Side-chain variation in a nanobody designed against a putative bacterial endonuclease

A helix-borne phenylalanine, lying beside a strand of alternating aliphatic and polar residues, distinguishes the site considered here on a putative endonuclease from bacteria. Every structure and outcome described below comes from computational prediction, and none has been measured.

Target sequence: MRNWYIYLLRCKDNSLYTGITTDVERRFKEHKEGKGAKYTKAKGVINIEKIFSVENKSTALKLEYKIKKLTKKYKEILIKYDKSIVDFFS

Starting nanobody (VHH) sequence: EVQLVESGGGLVQPGGSLTLSCAASGFDLIFYNMAWYRQAPGKKRELVAYIRLSGITDYMKSVKGRFTISRDNAKNSVYLQMNSLRAEDTAVYYCAAISVIRPRKYWGQGTLVTVSS

Co-folded model of the target and the binder:
Amino acid sequence: MRNWYIYLLRCKDNSLYTGITTDVERRFKEHKEGKGAKYTKAKGVINIEKIFSVENKSTALKLEYKIKKLTKKYKEILIKYDKSIVDFFS
Amino acid sequence: EVQLVESGGGLVQPGGSLTLSCAASGFDLIFYNMAWYRQAPGKKRELVAYIRLSGITDYMKSVKGRFTISRDNAKNSVYLQMNSLRAEDTAVYYCAAISVIRPRKYWGQGTLVTVSS
């Protein structure tokens, strides 16, 4: 079974980008090189600020959708959150 | 080879200051939460300071306001600034890297801090 991850990137304009991947190091490098997404290419990436492990792709997709709908304020709260991502939305 | 190397320990008088450094090799700190632990003779190893990927920090109560943890991802290093040192801060200090990707923690060898008149 391949592990899935959800991650939040800090962009140069202080915005947050949410994505999923099976390989955080490769995907971060792609974003840094402007090869990740239109958003991160346009904004520029500073840092990776949060990573969550999830069980499978289906869970990753569901949680990515929920995180993308959060306001910036709640994404900032999520970065500080110590417990599992599932608990955050429960 | 994955390695954490602490430096900056030594003998200092009460009220003095020291800066501890932790250099990582063989892996990229940007993907790790980092921490300093300490262990005094006859005591359990205890968490002193913690710094997350985001830069958010947390401290044990007895060092809050006196110690500052920081990270420099470009230098692949973590620091502990220790001010207003007390005799009870005497311990071996350990750097730790806590993986957020895998259930893995890496430890350094430790650096001794002695606070004595």

Numbering is sequential along each chain and follows no antibody scheme. In the starting model, the binder's CDR1 sets I30 against target F28, and F31 against target V24, E25, F28 and I48. From CDR2, R52, L53, S54 and I56 meet the target strand running from N47 to I51 and the region around K80. In CDR3, V100 rests on target I51 and I101 on target Y5. Each mutant is made from, and compared with, the baseline, meaning the best design up to that point.

1. M34L is superior to the starting design by the score and becomes the baseline. Neither methionine nor leucine at this CDR1 position makes a persistent contact with the target, so the interface does not explain the gain. Residue 34 usually faces the nanobody core, where leucine may support the loop better.

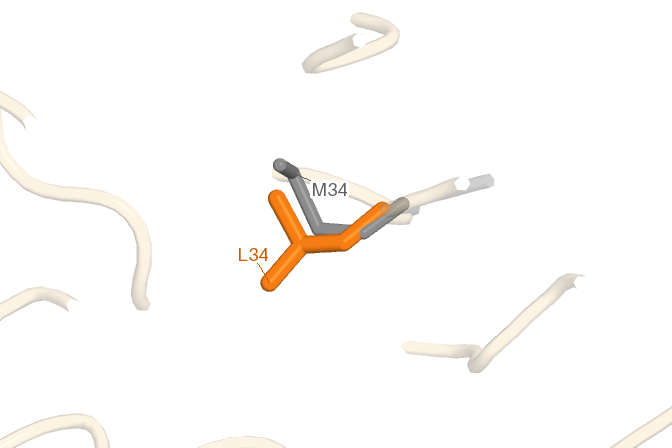
Binder substitution M34L, with the old side chain gray and the new one orange; target residues, blue in the close-ups, are too distant to be drawn here. Throughout, dashed lines are the polar contacts of just the one model drawn; the discussion ignores those that don't recur across predictions.

2. L53H is far inferior by the score. In the baseline, this CDR2 leucine lies against target E49 and I51 and forms a backbone hydrogen bond with N47, whereas the mutant cannot be placed reliably on the target. A polar imidazole is probably a poor partner for target I51 and the aliphatic stem of E49.

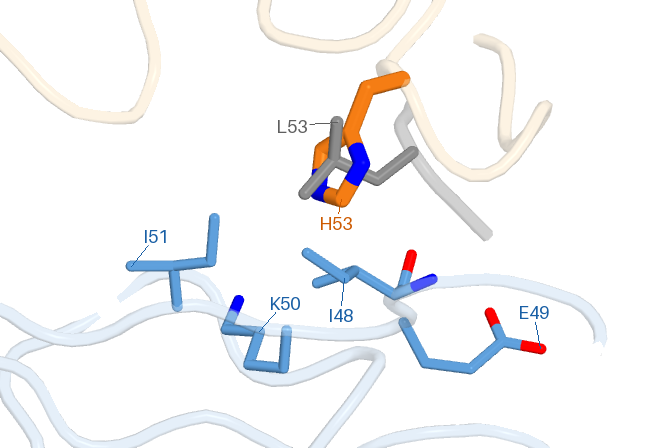
Binder L53H beside target I48, E49, K50 and I51.

3. S54K+V100L gives a mutant that is greatly inferior by the score. Binder S54 had touched target E49 and binder V100 had touched target I51, but no dependable arrangement of the complex is now predicted. Either larger side chain might crowd the strand, and their effects cannot be separated here.

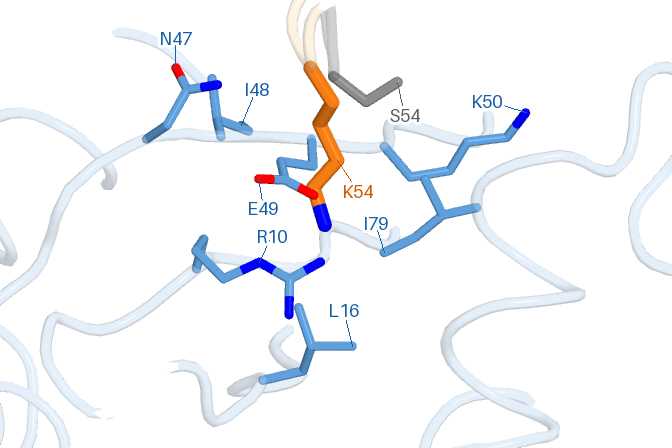
Binder S54K, laid onto the baseline pose, with target R10, L16, N47, I48, E49, K50 and I79.

4. F31W is, by the score, far inferior to the baseline. The binder's phenylalanine sits between V24, E25 and F28 of the target helix and I48 of the strand. With tryptophan the model settles on no trustworthy placement, which suggests that the indole, although aromatic, is too large for this space.

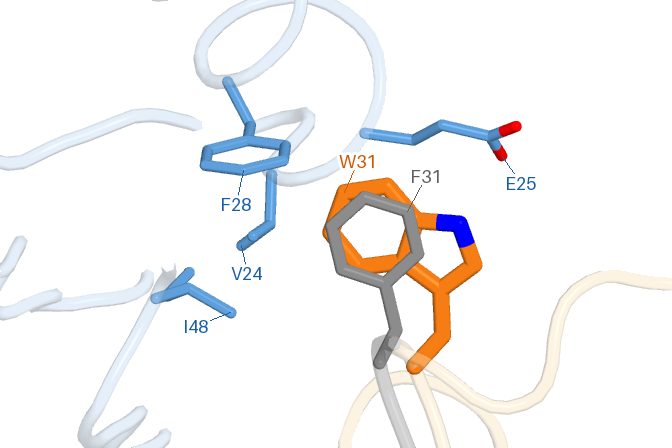
Binder F31W among target V24, E25, F28 and I48.

5. F31H is inferior by a wide margin in the score. Phenylalanine's packing with target V24, E25, F28 and I48 gives way to an uncertain pose. Since histidine is the smaller residue, excess bulk is an unlikely cause; its polar ring presumably matches this largely nonpolar patch poorly.

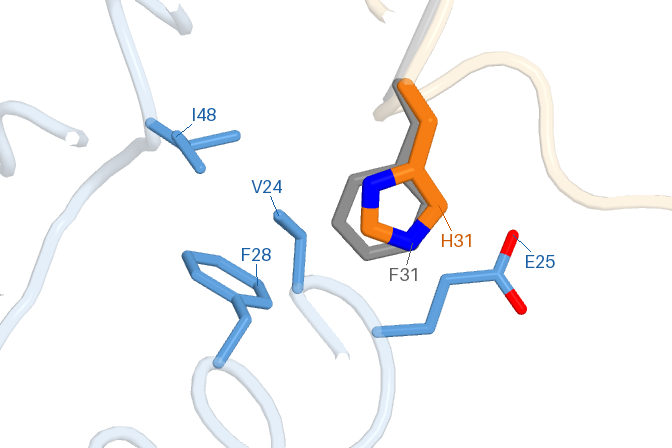
Binder F31H, superimposed on the baseline pose, with target V24, E25, F28 and I48.

6. L53F proves far inferior by the score. Leucine covers target E49 and I51, while the phenylalanine mutant has no well-defined position on the target. Taken with L53H, this implies that hydrophobicity alone is insufficient, and that a branched aliphatic side chain fits the strand better than a flat ring.

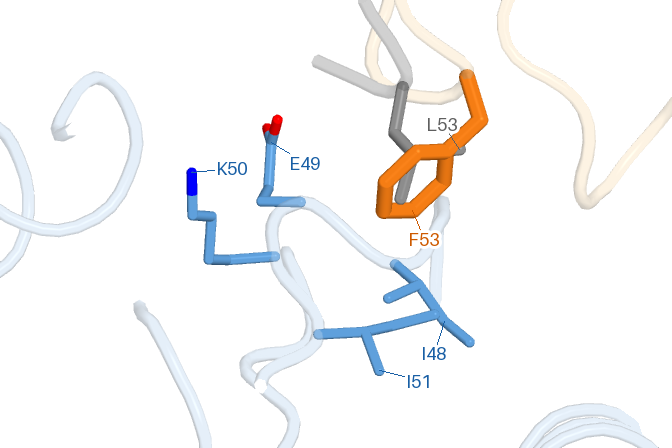
Binder L53F next to target I48, E49, K50 and I51.

7. R52N+V100P is superior by the score, and both substitutions join M34L in the baseline. Binder R52 had formed a salt bridge with target D82 and a hydrogen bond to the backbone of K80, but it also lay near the positive charge of target K50. N52 makes no lasting target contact, and P100 only grazes the target I51 on which valine had rested. Relief of charge repulsion or a stiffer CDR3 could outweigh these losses, though neither substitution can be credited alone.

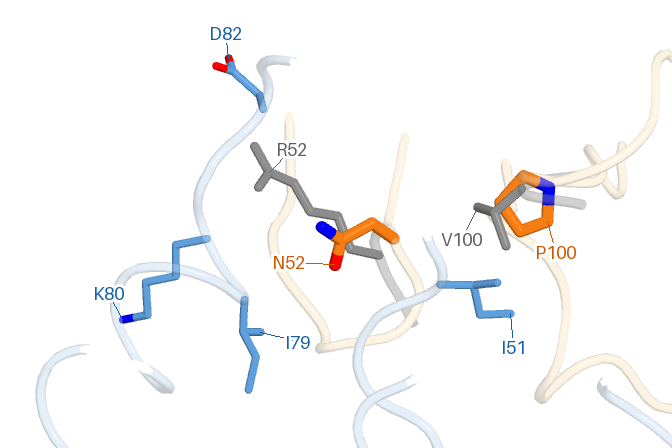
Binder R52N+V100P with target I51, I79, K80 and D82.

8. R104V is about level with the baseline by the score and is not carried forward. This CDR3 position has no consistent partner on the target as either arginine or valine, which may be why removing its charge matters so little.

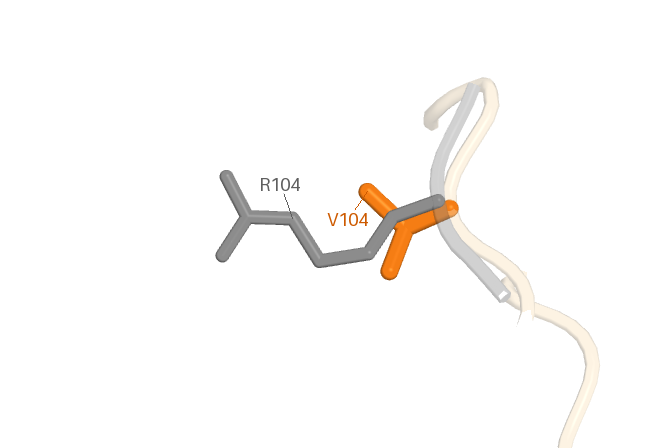
Binder R104V, with no target residue near enough to be drawn.

9. S54R is greatly inferior by the score. The small CDR2 serine fits against target E49, and with arginine the placement of the nanobody becomes unreliable. A positive charge might seem a natural partner for glutamate, but this result and the earlier mutant containing S54K are both consistent with too little room for a long side chain. Repulsion from nearby target K80 could also contribute.

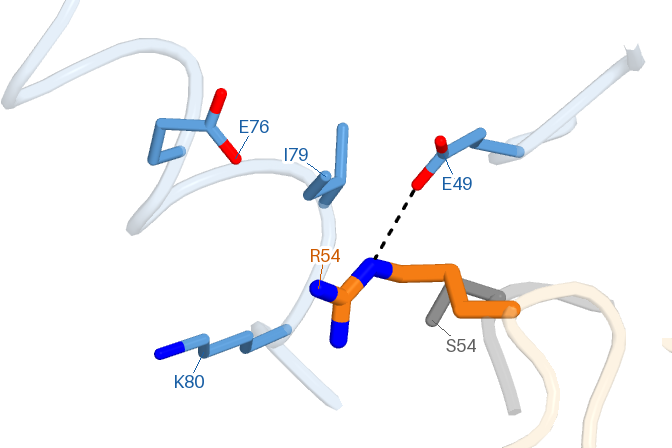
Binder S54R with target E49, E76, I79 and K80.

10. L53H, now made in the baseline carrying N52 and P100, is far inferior by the score. No credible pose replaces the one in which leucine meets target N47, E49 and I51. The preference for leucine over histidine therefore holds whether the neighbouring binder residue is arginine or asparagine.

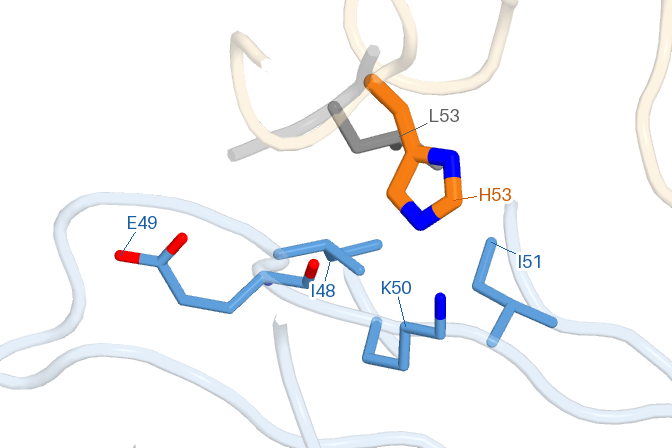
Binder L53H in the N52 and P100 background, with target I48, E49, K50 and I51.

11. I98K yields a mutant superior by the score, which becomes the baseline. Neither side chain at this CDR3 position engages the target steadily, yet contacts appear elsewhere: binder F31 now reaches target I51, and binder I101 reaches target E25. The effect is probably indirect, perhaps a shift in loop conformation that seats these hydrophobic residues more closely.

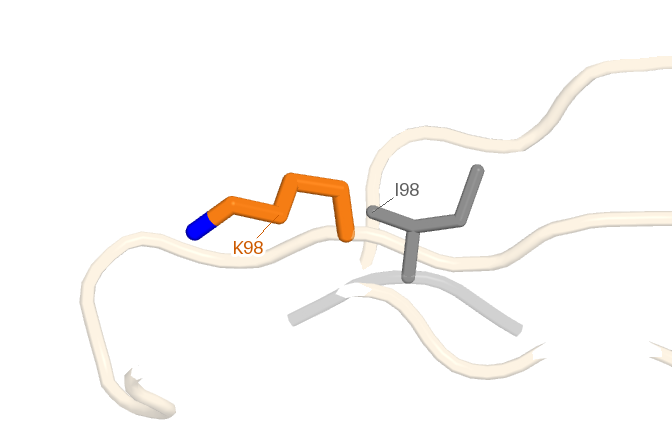
Binder I98K, with no target residue within drawing distance.

12. P100L+R102N is far inferior by the score. In the current baseline, binder P100 rests on target I51 and binder R102 forms a salt bridge with target E25. L100 lies against target F52 instead, N102 has no stable partner, and binder F31 loses its contact with target I51. Both the missing charge pair and a rearranged CDR3 are plausible causes, and this mutant does not distinguish them.

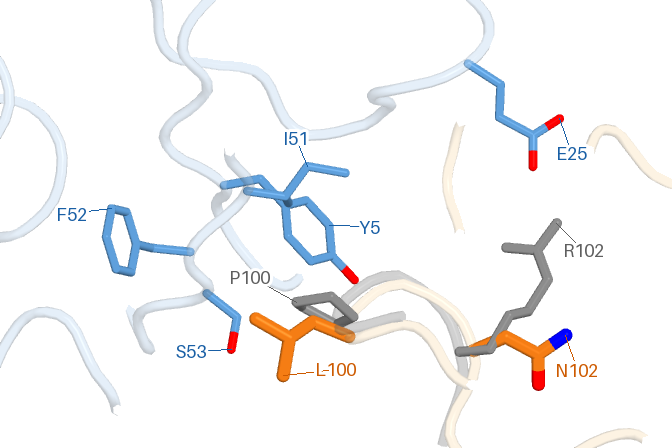
Binder P100L+R102N with target Y5, E25, I51, F52 and S53.

13. I30P is inferior by the score, and the difference is large. Isoleucine leans on target F28, whereas proline leaves that ring and only brushes target N47 and I48. Binder F31 also parts from target I51, suggesting that proline's constrained backbone distorts CDR1 and shifts the adjacent aromatic residue.

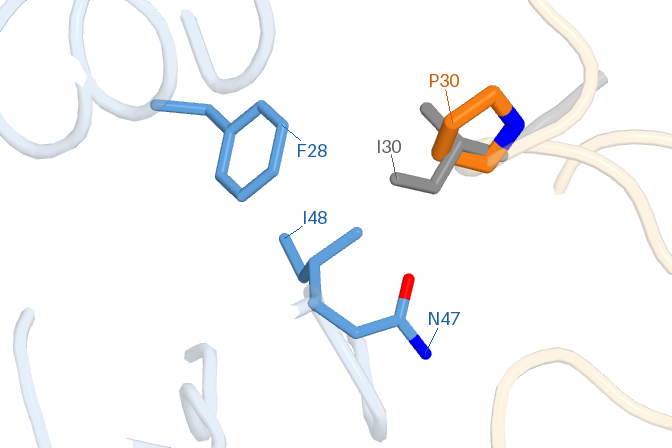
Binder I30P near target F28, N47 and I48.

14. F31K makes the design far inferior by the score. The baseline ring contacts target V24, E25, F28, I48 and I51, but the lysine mutant cannot be positioned with confidence. Any attraction to E25 apparently fails to repay the cost of placing a flexible, charged chain among nonpolar residues.

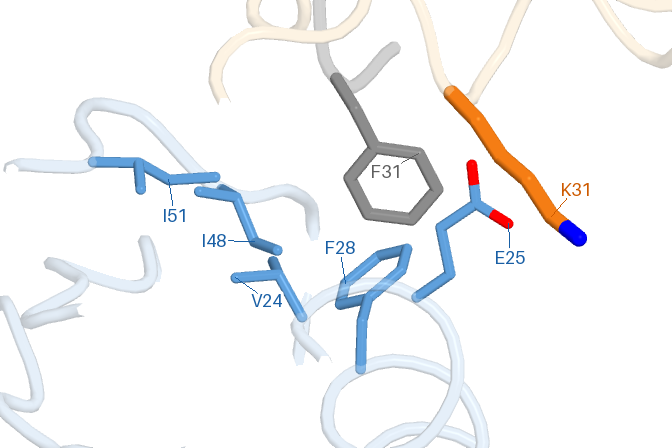
Binder F31K among target V24, E25, F28, I48 and I51.

15. I30T is roughly equivalent by the score, and the baseline keeps isoleucine. Threonine, which is also β-branched, preserves the contact with target F28. Set against I30P, this suggests that position 30 tolerates a smaller, more polar residue provided that it still reaches the ring and leaves the loop undisturbed.

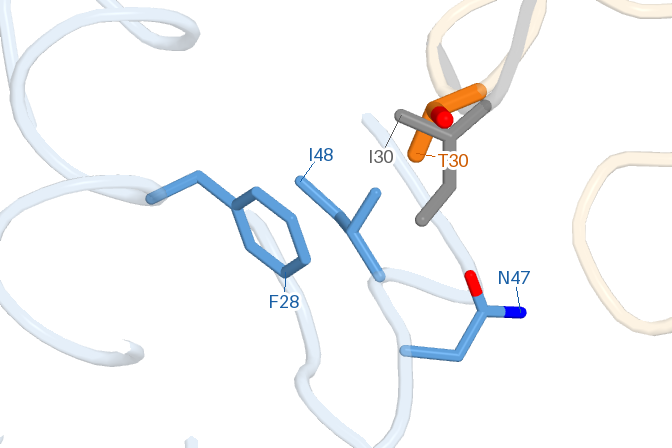
Binder I30T near target F28, N47 and I48.

16. I101L is inferior by the score. Leucine touches target Y5, V24, E25 and I51 just as isoleucine does, but the contact between binder F31 and target I51 disappears. Because binder residues 31 and 101 share a target surface, moving the branch point of one side chain may disturb the seating of the other.

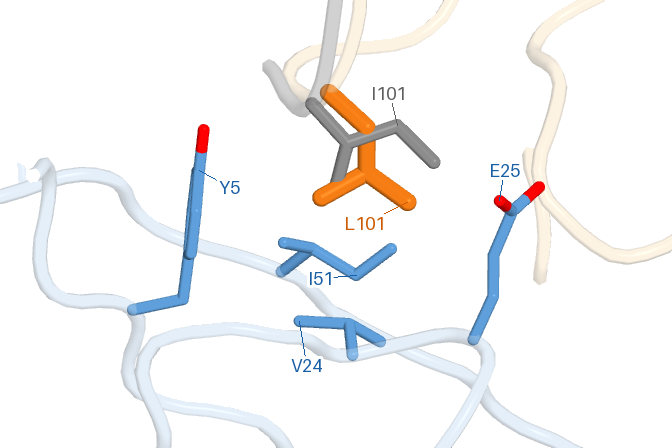
Binder I101L with target Y5, V24, E25 and I51.

The best design of the series is M34L+R52N+I98K+V100P. It is far superior to the starting design by the score, and its interface is predicted with confidence.

Final sequence: EVQLVESGGGLVQPGGSLTLSCAASGFDLIFYNLAWYRQAPGKKRELVAYINLSGITDYMKSVKGRFTISRDNAKNSVYLQMNSLRAEDTAVYYCAAKSPIRPRKYWGQGTLVTVSS

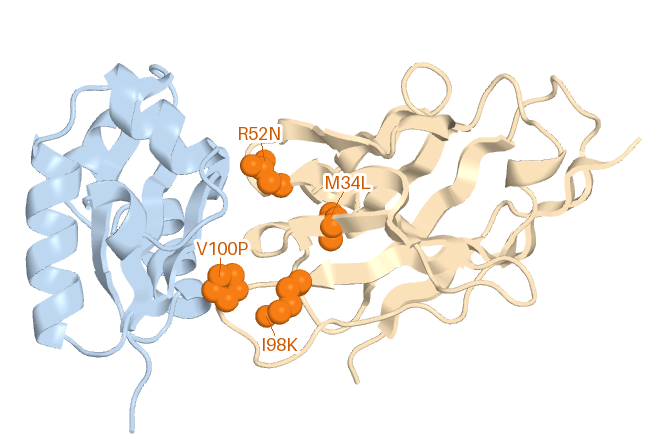
The whole final complex, with the target pale blue, the binder pale orange and the side chains that differ from the start as orange spheres.

Against this target, the predictions favor closely fitted hydrophobic side chains where the helix meets the strand. Binder position 31 is best served by phenylalanine, against target V24, E25, F28, I48 and I51. Position 53 calls for leucine, lying along target I48 to I51 with a backbone hydrogen bond to N47, and position 101 for isoleucine, against target Y5, V24, E25 and I51. Around this centre, the favored binder has isoleucine or threonine at 30 on target F28, a small serine at 54 on target E49, I56 on target K80, P100 on target I51, and R102 paired with target E25. Leucine at 34 and lysine at 98 are preferred despite making no steady contact, while N52 and P100 are supported only as a pair.

The predictions weigh against tryptophan, histidine or lysine at binder position 31, histidine or phenylalanine at 53, a long cationic residue at 54, proline at 30, leucine at 101, and the combination P100L+R102N. At positions 31 and 54, a neighbouring target glutamate is not reason enough to introduce a positive charge, since predicted binding there appears to depend more on the size and shape of the side chain.